Antibody Fv design against ferredoxin

The starting design is an antibody Fv that rests against the loops and a neighboring strand surface of ferredoxin, a small iron-sulfur electron carrier. All structures and outcomes here are computed, with each effect judged from a predicted interface and none measured.

Target sequence: MGAKVRIDRDTCIGCGACTALVPSFFEQNPDDGKAQVTEKYRSGGDPASGDVPDELLNDVKSAAEGCPVSAIKVEE

Starting design: VH: EVQLVESGGGLVQPGGSLRLSCAASGFTLSEYIMHWVRQAPGKGLEWVASIYTLGGSTYYADSVKGRFTISADTSKNTAYLQMNSLRAEDTAVYYCARNIKREFDYWGQGTLVTVSS VL: DIQMTQSPSSLSASVGDRVTITCRASQRLNEFSKLAWYQQKPGKAPKLLIYSDSNLQSGVPSRFSGSRSGTDFTLTISSLQPEDFATYYCQQLASGNIWTFGQGTKVEIK

The predicted pose of the binder on its target:
């Protein structure tokens, strides 16, 4: 049904590419500058986990593809 | 054609300094992560340092932290490795490599650094 | 600190033999870990063979393959050729942007 996102926040370099591409789903954590899932879409309150609504799936996949360190995993 | 050319290697005494250069052509340095990897004579590959050239984030192996500095000049499409407080165990061929995702898809041919009295 | 240990350290094989090289992580890798394999011939820079555990880099012959089982990663050469004389290295990105190579496996052709 819906897809899931996991973010390797330890490896994330804080480049902001995913946040710029899908700002409704990804944000930069203000303390470490690393990508996290916005509160609306977090799974279980985990900033590294998210539930992707169908309307955002293609954009989220594009953000994962564009990550220079492959820190974003999308599971369908 | 993607090409990486290292330069700046040579013979240096312990405690000395050298700066290595990695001139890139065929791609824009700022779009990639650049690495230095060294190989002591007869030994395996050892990762040394990385730079994310657009954001400037840097990472180092414990064996060189505090002594080596990786940098980049995107206007010259060139990465650098400043090596200070050199030790005999730093003797190696130094390669630069570019990163695509989590692997090093292009490597230079290396420059030899010899640290000896 | 994650170490990558290759086995064997060296091997001799005949043209046409099936060759298997193993790379083992010293501890459990996170869900994002992926392994690359490199070939290095004497006096030359390394070349990427396999990325993301099992994907062949462009221009690499199909006799090369990669696989993963738990913390064990395997490079296989299905039918060894004279040009495959080289040293092979595995490599992975550890957490925190630390890159780790295995110690290498030297393949000699009899």
């Amino acid at each position: 049904m819906g897809a899931k996102v996991r973010i390797d926040r330890d490896t994330c370099i804080g480049c902001g590419a995913c946040t710029a591409l899908v700002p409704s789903f990804f944000e930069q954590n203000p303390d470490d500058g690393k990508a996290q899932v916005t509160e609306k879409y977090r799974s279980g309150g985990d900033p590294a986990s998210g539930d992707v609504p169908d309307e955002l799936l293609n954009d989220v996949k594009s953000a994962a593809e564009g990550c220079p360190v492959s820190a974003i995993k999308v599971e369908e | 054609e993607v090409q990486l050319v290292e330069s700046g290697g040579g013979l240096v005494q312990p405690g000395g300094s050298l700066r290595l250069s990695c001139a890139a052509s065929g791609f824009t340095l700022s779009e990639y992560i650049m690495h230095w990897v060294r190989q002591a004579p007869g030994k395996g590959l050892e990762w040394v340092a990385s730079i994310y050239t657009l954001g400037g984030s840097t990472y180092y192996a414990d064996s060189v932290k505090g002594r080596f500095t990786i940098s980049a000049d995107t206007s010259k499409n060139t990465a650098y490795l400043q090596m200070n407080s050199l030790r005999a165990e730093d003797t190696a061929v130094y390669y630069c490599a570019r990163n695509i995702k989590r692997e090093f898809d292009y490597w230079g041919q290396g420059t030899l650094v010899t640290v000896s009295s | 600190d994650i170490q990558m240990t290759q086995s064997p350290s060296s091997l001799s094989a005949s043209v046409g033999d099936r060759v298997t090289i193993t790379c083992r992580a010293s501890q459990r890798l996170n869900e994002f870990s992926k392994l690359a394999w490199y070939q290095q011939k004497p006096g030359k820079a390394p070349k990427l063979l396999i990325y993301s555990d099992s994907n062949l880099q462009s221009g690499v012959p199909s006799r090369f393959s990669g696989s993963r089982s738990g913390t064990d990663f395997t490079l296989t050469i299905s039918s060894l050729q004279p040009e495959d004389f080289a040293t092979y290295y595995c490599q992975q990105l550890a957490s925190g942007n630390i890159w780790t190579f295995g110690q290498g496996t030297k393949v000699e052709i009899k």

Residues marked HC (heavy chain) or LC (light chain) belong to the binder and are numbered sequentially along each chain.

HC Y52 in CDR-H2 lies against target I13, C15 and P68. In CDR-H3, HC K101 hydrogen bonds to the backbone of target E65 and C67, while HC R102 forms a salt bridge with target D8 and hydrogen bonds to the backbone of V69 and S70. In CDR-L1, LC E31 pairs with target R6 and K73, and LC F32 covers target R6, I7, D8 and K73. LC L93 in CDR-L3 rests on target T11. The starting design is the first running best, against which a candidate is compared.

LC N97R, in CDR-L3, is computed to be unfavorable. The asparagine grazes target D10, T11 and I13, whereas with arginine the model cannot place the binder reliably. A long, charged side chain may be a poor fit beside target I13, even with the acidic D10 nearby.

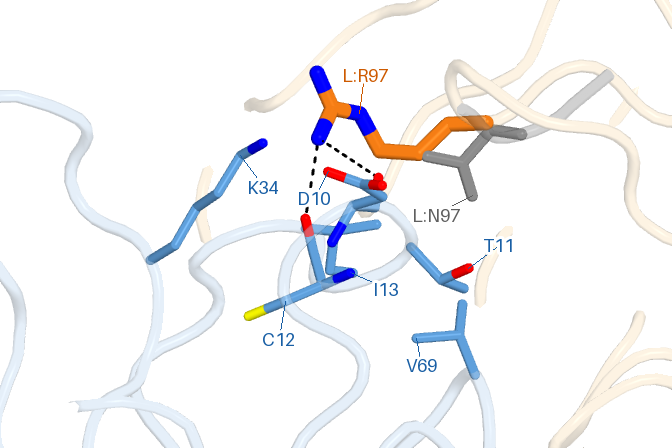
LC N97R near target D10, T11 and I13, with the old side chain in gray, the new one in orange and target residues in blue. These views use one predicted model apiece and draw its polar contacts as dashes; the text goes by what most predictions agree on, which may be fewer bonds.

HC S57D, in CDR-H2, is inferior by the score. The serine just reaches target I13, and the aspartate variant has no dependable pose. Without contacts to inspect, one can only infer that a carboxylate is costly to bury beside a hydrophobic side chain.

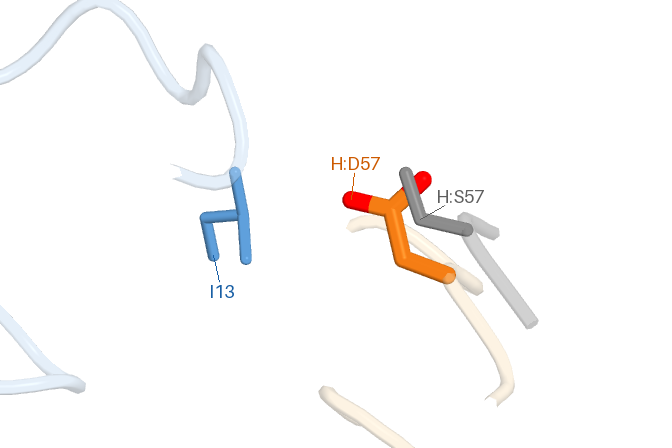
HC S57D beside target I13.

HC Y52G is predicted to be damaging. Glycine removes the ring that spans target I13, C15 and P68, and the binder's placement becomes uncertain. The broad face of tyrosine probably helps seat the heavy chain on this nonpolar patch.

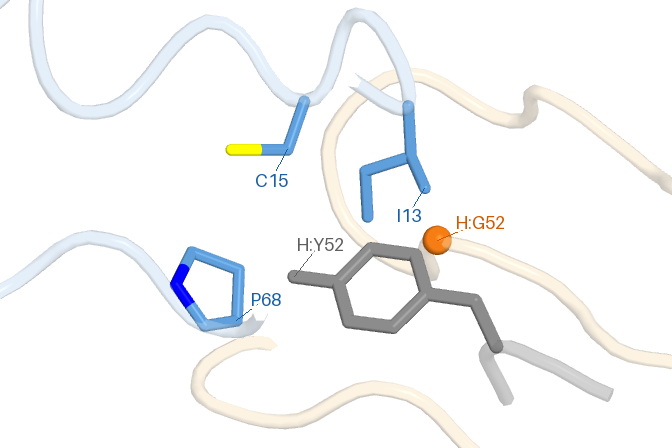
HC Y52G with target I13, C15 and P68.

LC N97L is computed to be favorable and becomes the running best. Where asparagine only skims the loop, leucine packs against target T11 and I13, and HC I33 in CDR-H1 also closes onto I13. A nonpolar side chain seems to suit the methyl groups of those target residues better than an amide does.

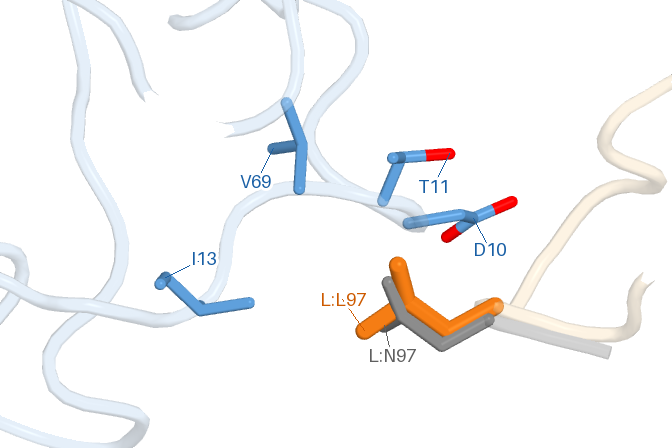
LC N97L with target D10, T11, I13 and V69.

LC F32Y is predicted to be severely damaging. The phenylalanine is set against target R6, I7, D8 and K73, and adding a single hydroxyl leaves no trustworthy pose. The site may lack room or a hydrogen-bond partner for that group.

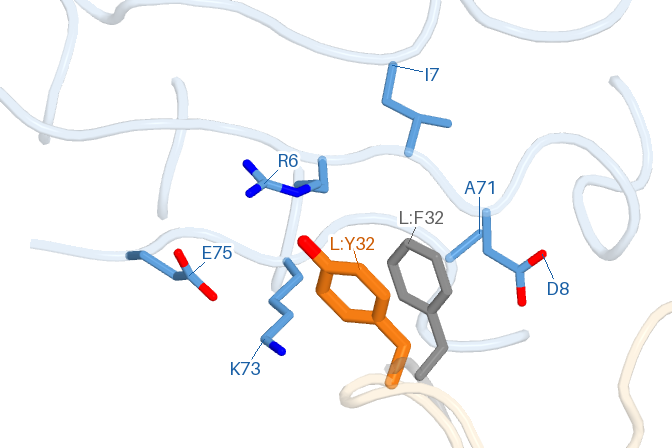
LC F32Y overlaid on the earlier design's pose, with target R6, I7, D8 and K73.

By the score, HC R102K is inferior. Lysine keeps the positive charge but merely leans on target V69 and S70, giving up arginine's hydrogen bonds to their backbone and its salt bridge with target D8. HC I33 also leaves target I13, and LC E31 loses its salt bridge with target K73. Charge alone appears insufficient, probably because it takes a branched guanidinium group to serve several acceptors at once.

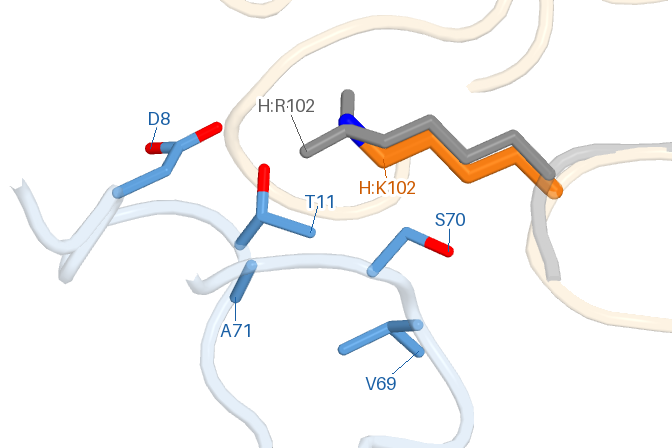
HC R102K with target D8, V69 and S70.

HC S57V/HC I100N/LC A94T is predicted to be advantageous, and all three mutations enter the running best. HC V57 lightly touches target I13 and G14, where serine reached only I13. HC position 100 in CDR-H3 has no lasting target contact before or after, while LC position 94 in CDR-L3 goes from none to a faint one with target T11. Around them, HC I33 and Y52 gain packing against target P68, and HC Y59 gains a hydrogen bond to the backbone of target I13. The heavy chain may be settling more closely, but the gain cannot be assigned to any one mutation.

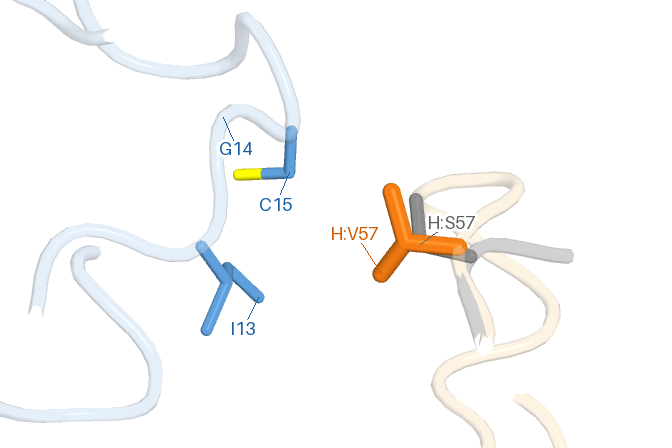
HC S57V near target I13, G14 and C15, with the old binder overlaid on the new pose.

HC E103H, in CDR-H3, is superior by the score and is carried forward. Neither side chain makes sustained contact with the target, although LC F32 now also reaches target I72. The contacts do not explain the result well. Removing a negative charge next to HC R102 might help indirectly.

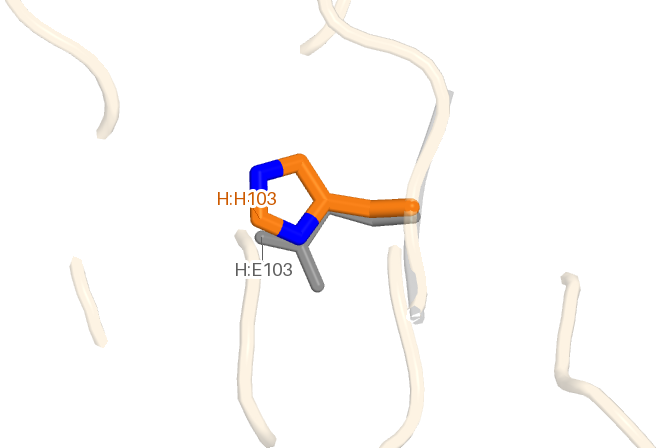
HC E103H, with no target residue close enough to be drawn.

LC F32M is computed to be strongly unfavorable. Methionine retains the ring's contacts with target D8, A71, I72 and K73 but loses R6 and I7. Its neighbor LC E31 drops a backbone hydrogen bond to target K73, and also moves away from the like charge of target E75. Taken with the tyrosine result, this suggests that the site needs the flat, wholly nonpolar shape of phenylalanine.

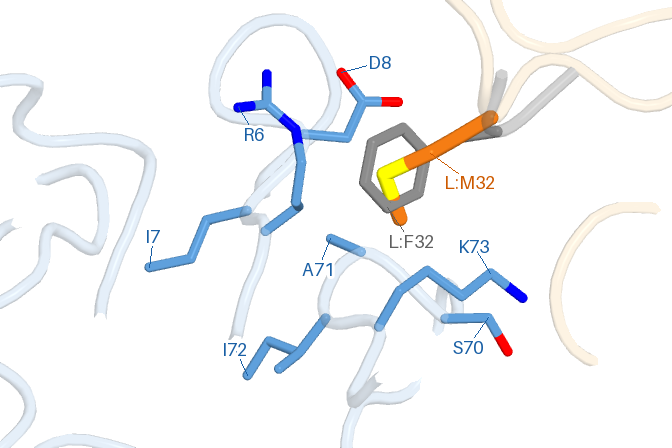
LC F32M with target R6, I7, D8, A71, I72 and K73.

LC L97A is predicted to be advantageous, so alanine replaces leucine in the running best. Firm packing against target T11 and I13 gives way to light contact along D10, T11, C12 and I13. Less packing is not an obvious route to improvement, but a methyl group may keep the position nonpolar while letting the loops fit together more easily.

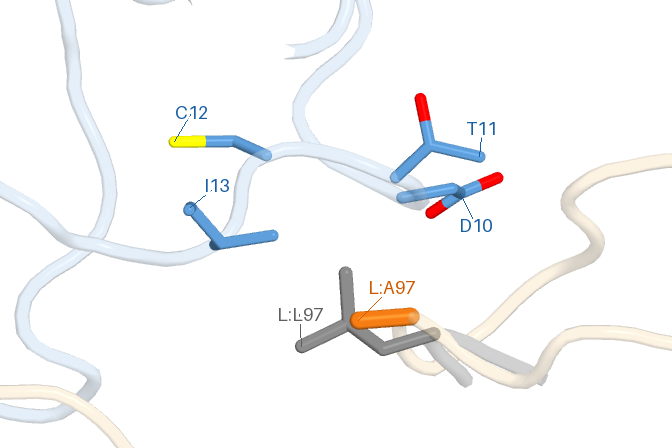
LC L97A along target D10, T11, C12 and I13.

HC R102V is far inferior by the score. In the running best, the arginine pairs with target D8 and hydrogen bonds to target T11 and the V69 backbone, whereas valine only brushes V69. LC N30 gains a hydrogen bond to target D10 and LC A97 presses on target I13. However, HC V57 comes off I13, and the hydrogen bonds from HC N99 to target P68 and from LC E31 to target K73 disappear. A short hydrocarbon cannot replace the polar links, and their loss seems to unsettle both chains.

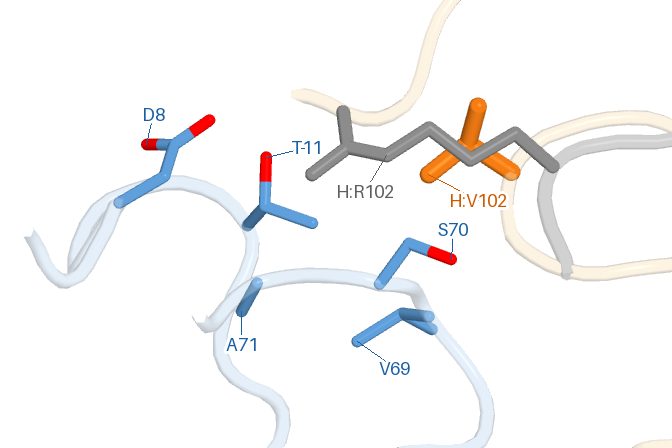
HC R102V with target D8, T11 and V69.

HC Y52R is predicted to be highly damaging. Tyrosine's packing on target I13, C15 and P68 vanishes, and arginine finds no stable contact in return. HC K101 also loses its packing on target S70, LC W99 leaves target V69, and LC E31 loses its backbone bond to target K73. As glycine also fares poorly, the patch appears to need a large side chain with a nonpolar face.

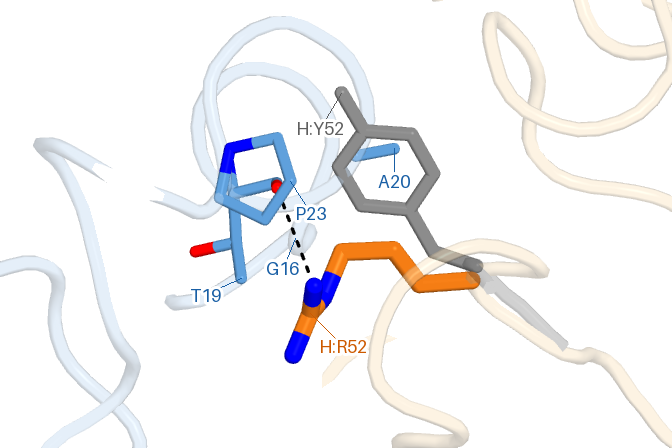
HC Y52R with target G16, T19, A20 and P23, the old binder overlaid on the new pose.

For HC I33W, the computed effect is very unfavorable. Isoleucine touches both target I13 and P68, but tryptophan keeps only I13, and LC W99 loses target V69. The indole is probably too bulky to fit where the isoleucine does.

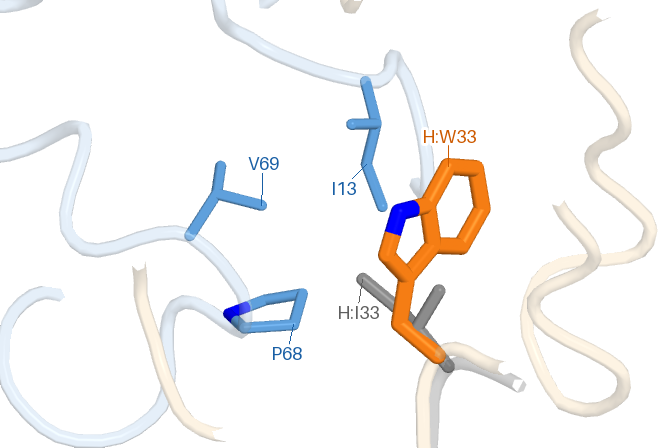
HC I33W with target I13, P68 and V69.

LC A97N, which restores the starting residue, is computed to be unfavorable. In place of alanine's light touch along the loop, asparagine packs on target T11 and hydrogen bonds to its backbone, while LC W99 loses contact with target V69. The new bond may not repay the cost of burying an amide and disturbing nearby packing.

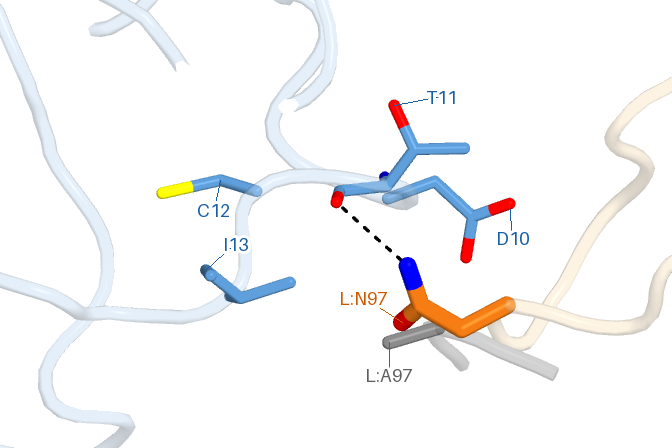
LC A97N along target D10, T11, C12 and I13.

LC T94P is markedly inferior by the score. Threonine skims target T11, and proline skims both D10 and T11. HC R102 gains packing on T11, but LC E31 loses its backbone bond to target K73. These small shifts hardly account for so large a drop, which may instead reflect proline constraining the CDR-L3 backbone.

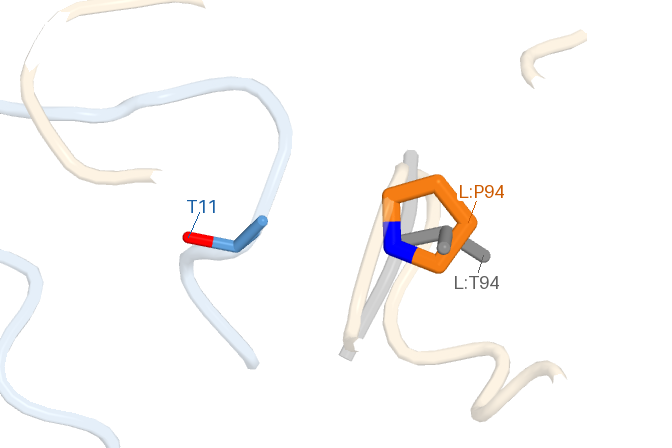
LC T94P beside target T11.

HC R102E is predicted to be severely damaging. It puts a negative charge next to target D8, replacing the salt bridge there and the hydrogen bonds to target T11 and V69. LC A97 and W99 move onto target I13, but HC Y52 and V57 come off it, and LC E31 loses its backbone bond to target K73. Repulsion likely adds to the loss of arginine's bonding.

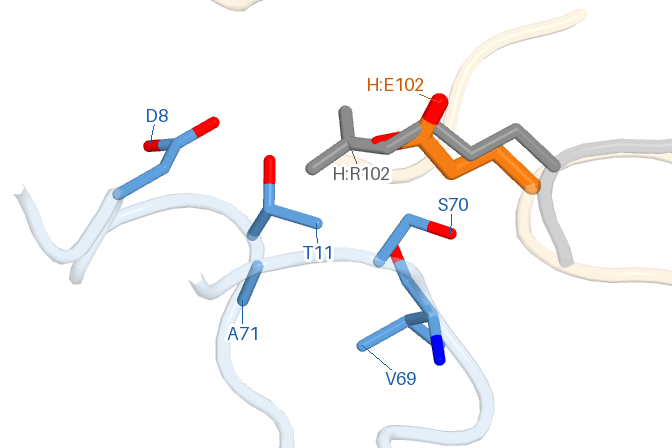
HC R102E with target D8, T11 and V69.

The best design overall carries HC S57V/I100N/E103H and LC A94T/N97A. It is far superior to the starting design by the score, and its interface is predicted with confidence.

Final design: VH: EVQLVESGGGLVQPGGSLRLSCAASGFTLSEYIMHWVRQAPGKGLEWVASIYTLGGVTYYADSVKGRFTISADTSKNTAYLQMNSLRAEDTAVYYCARNNKRHFDYWGQGTLVTVSS VL: DIQMTQSPSSLSASVGDRVTITCRASQRLNEFSKLAWYQQKPGKAPKLLIYSDSNLQSGVPSRFSGSRSGTDFTLTISSLQPEDFATYYCQQLTSGAIWTFGQGTKVEIK

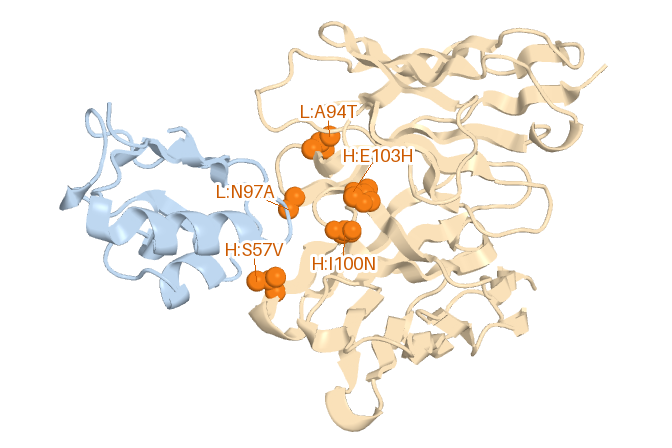
The final complex, with the target in pale blue, the binder in pale orange and side chains that differ from the start as orange spheres.

The predictions favor a binder built around arginine at HC 102 to engage target D8, T11 and the V69 backbone, phenylalanine at LC 32 to span target R6 to D8 and A71 to K73, and tyrosine at HC 52 over target I13, C15 and P68. That nonpolar patch also suits a compact isoleucine at HC 33, with alanine preferred at nearby LC 97. HC V57, HC N100 and LC T94 are supported only as a set, and HC H103 helps without touching the target. In the final model, HC Y59, N99 and K101 and LC E31 and G96 hydrogen bond to the target, and LC L93 and W99 cover target V69, though none of these positions is varied.

The predictions disfavor aspartate at HC 57, arginine or asparagine at LC 97, tryptophan at HC 33 and proline at LC 94. They also argue against replacing HC Y52, HC R102 or LC F32, where even the close substitutions HC R102K and LC F32Y are computed to be unfavorable.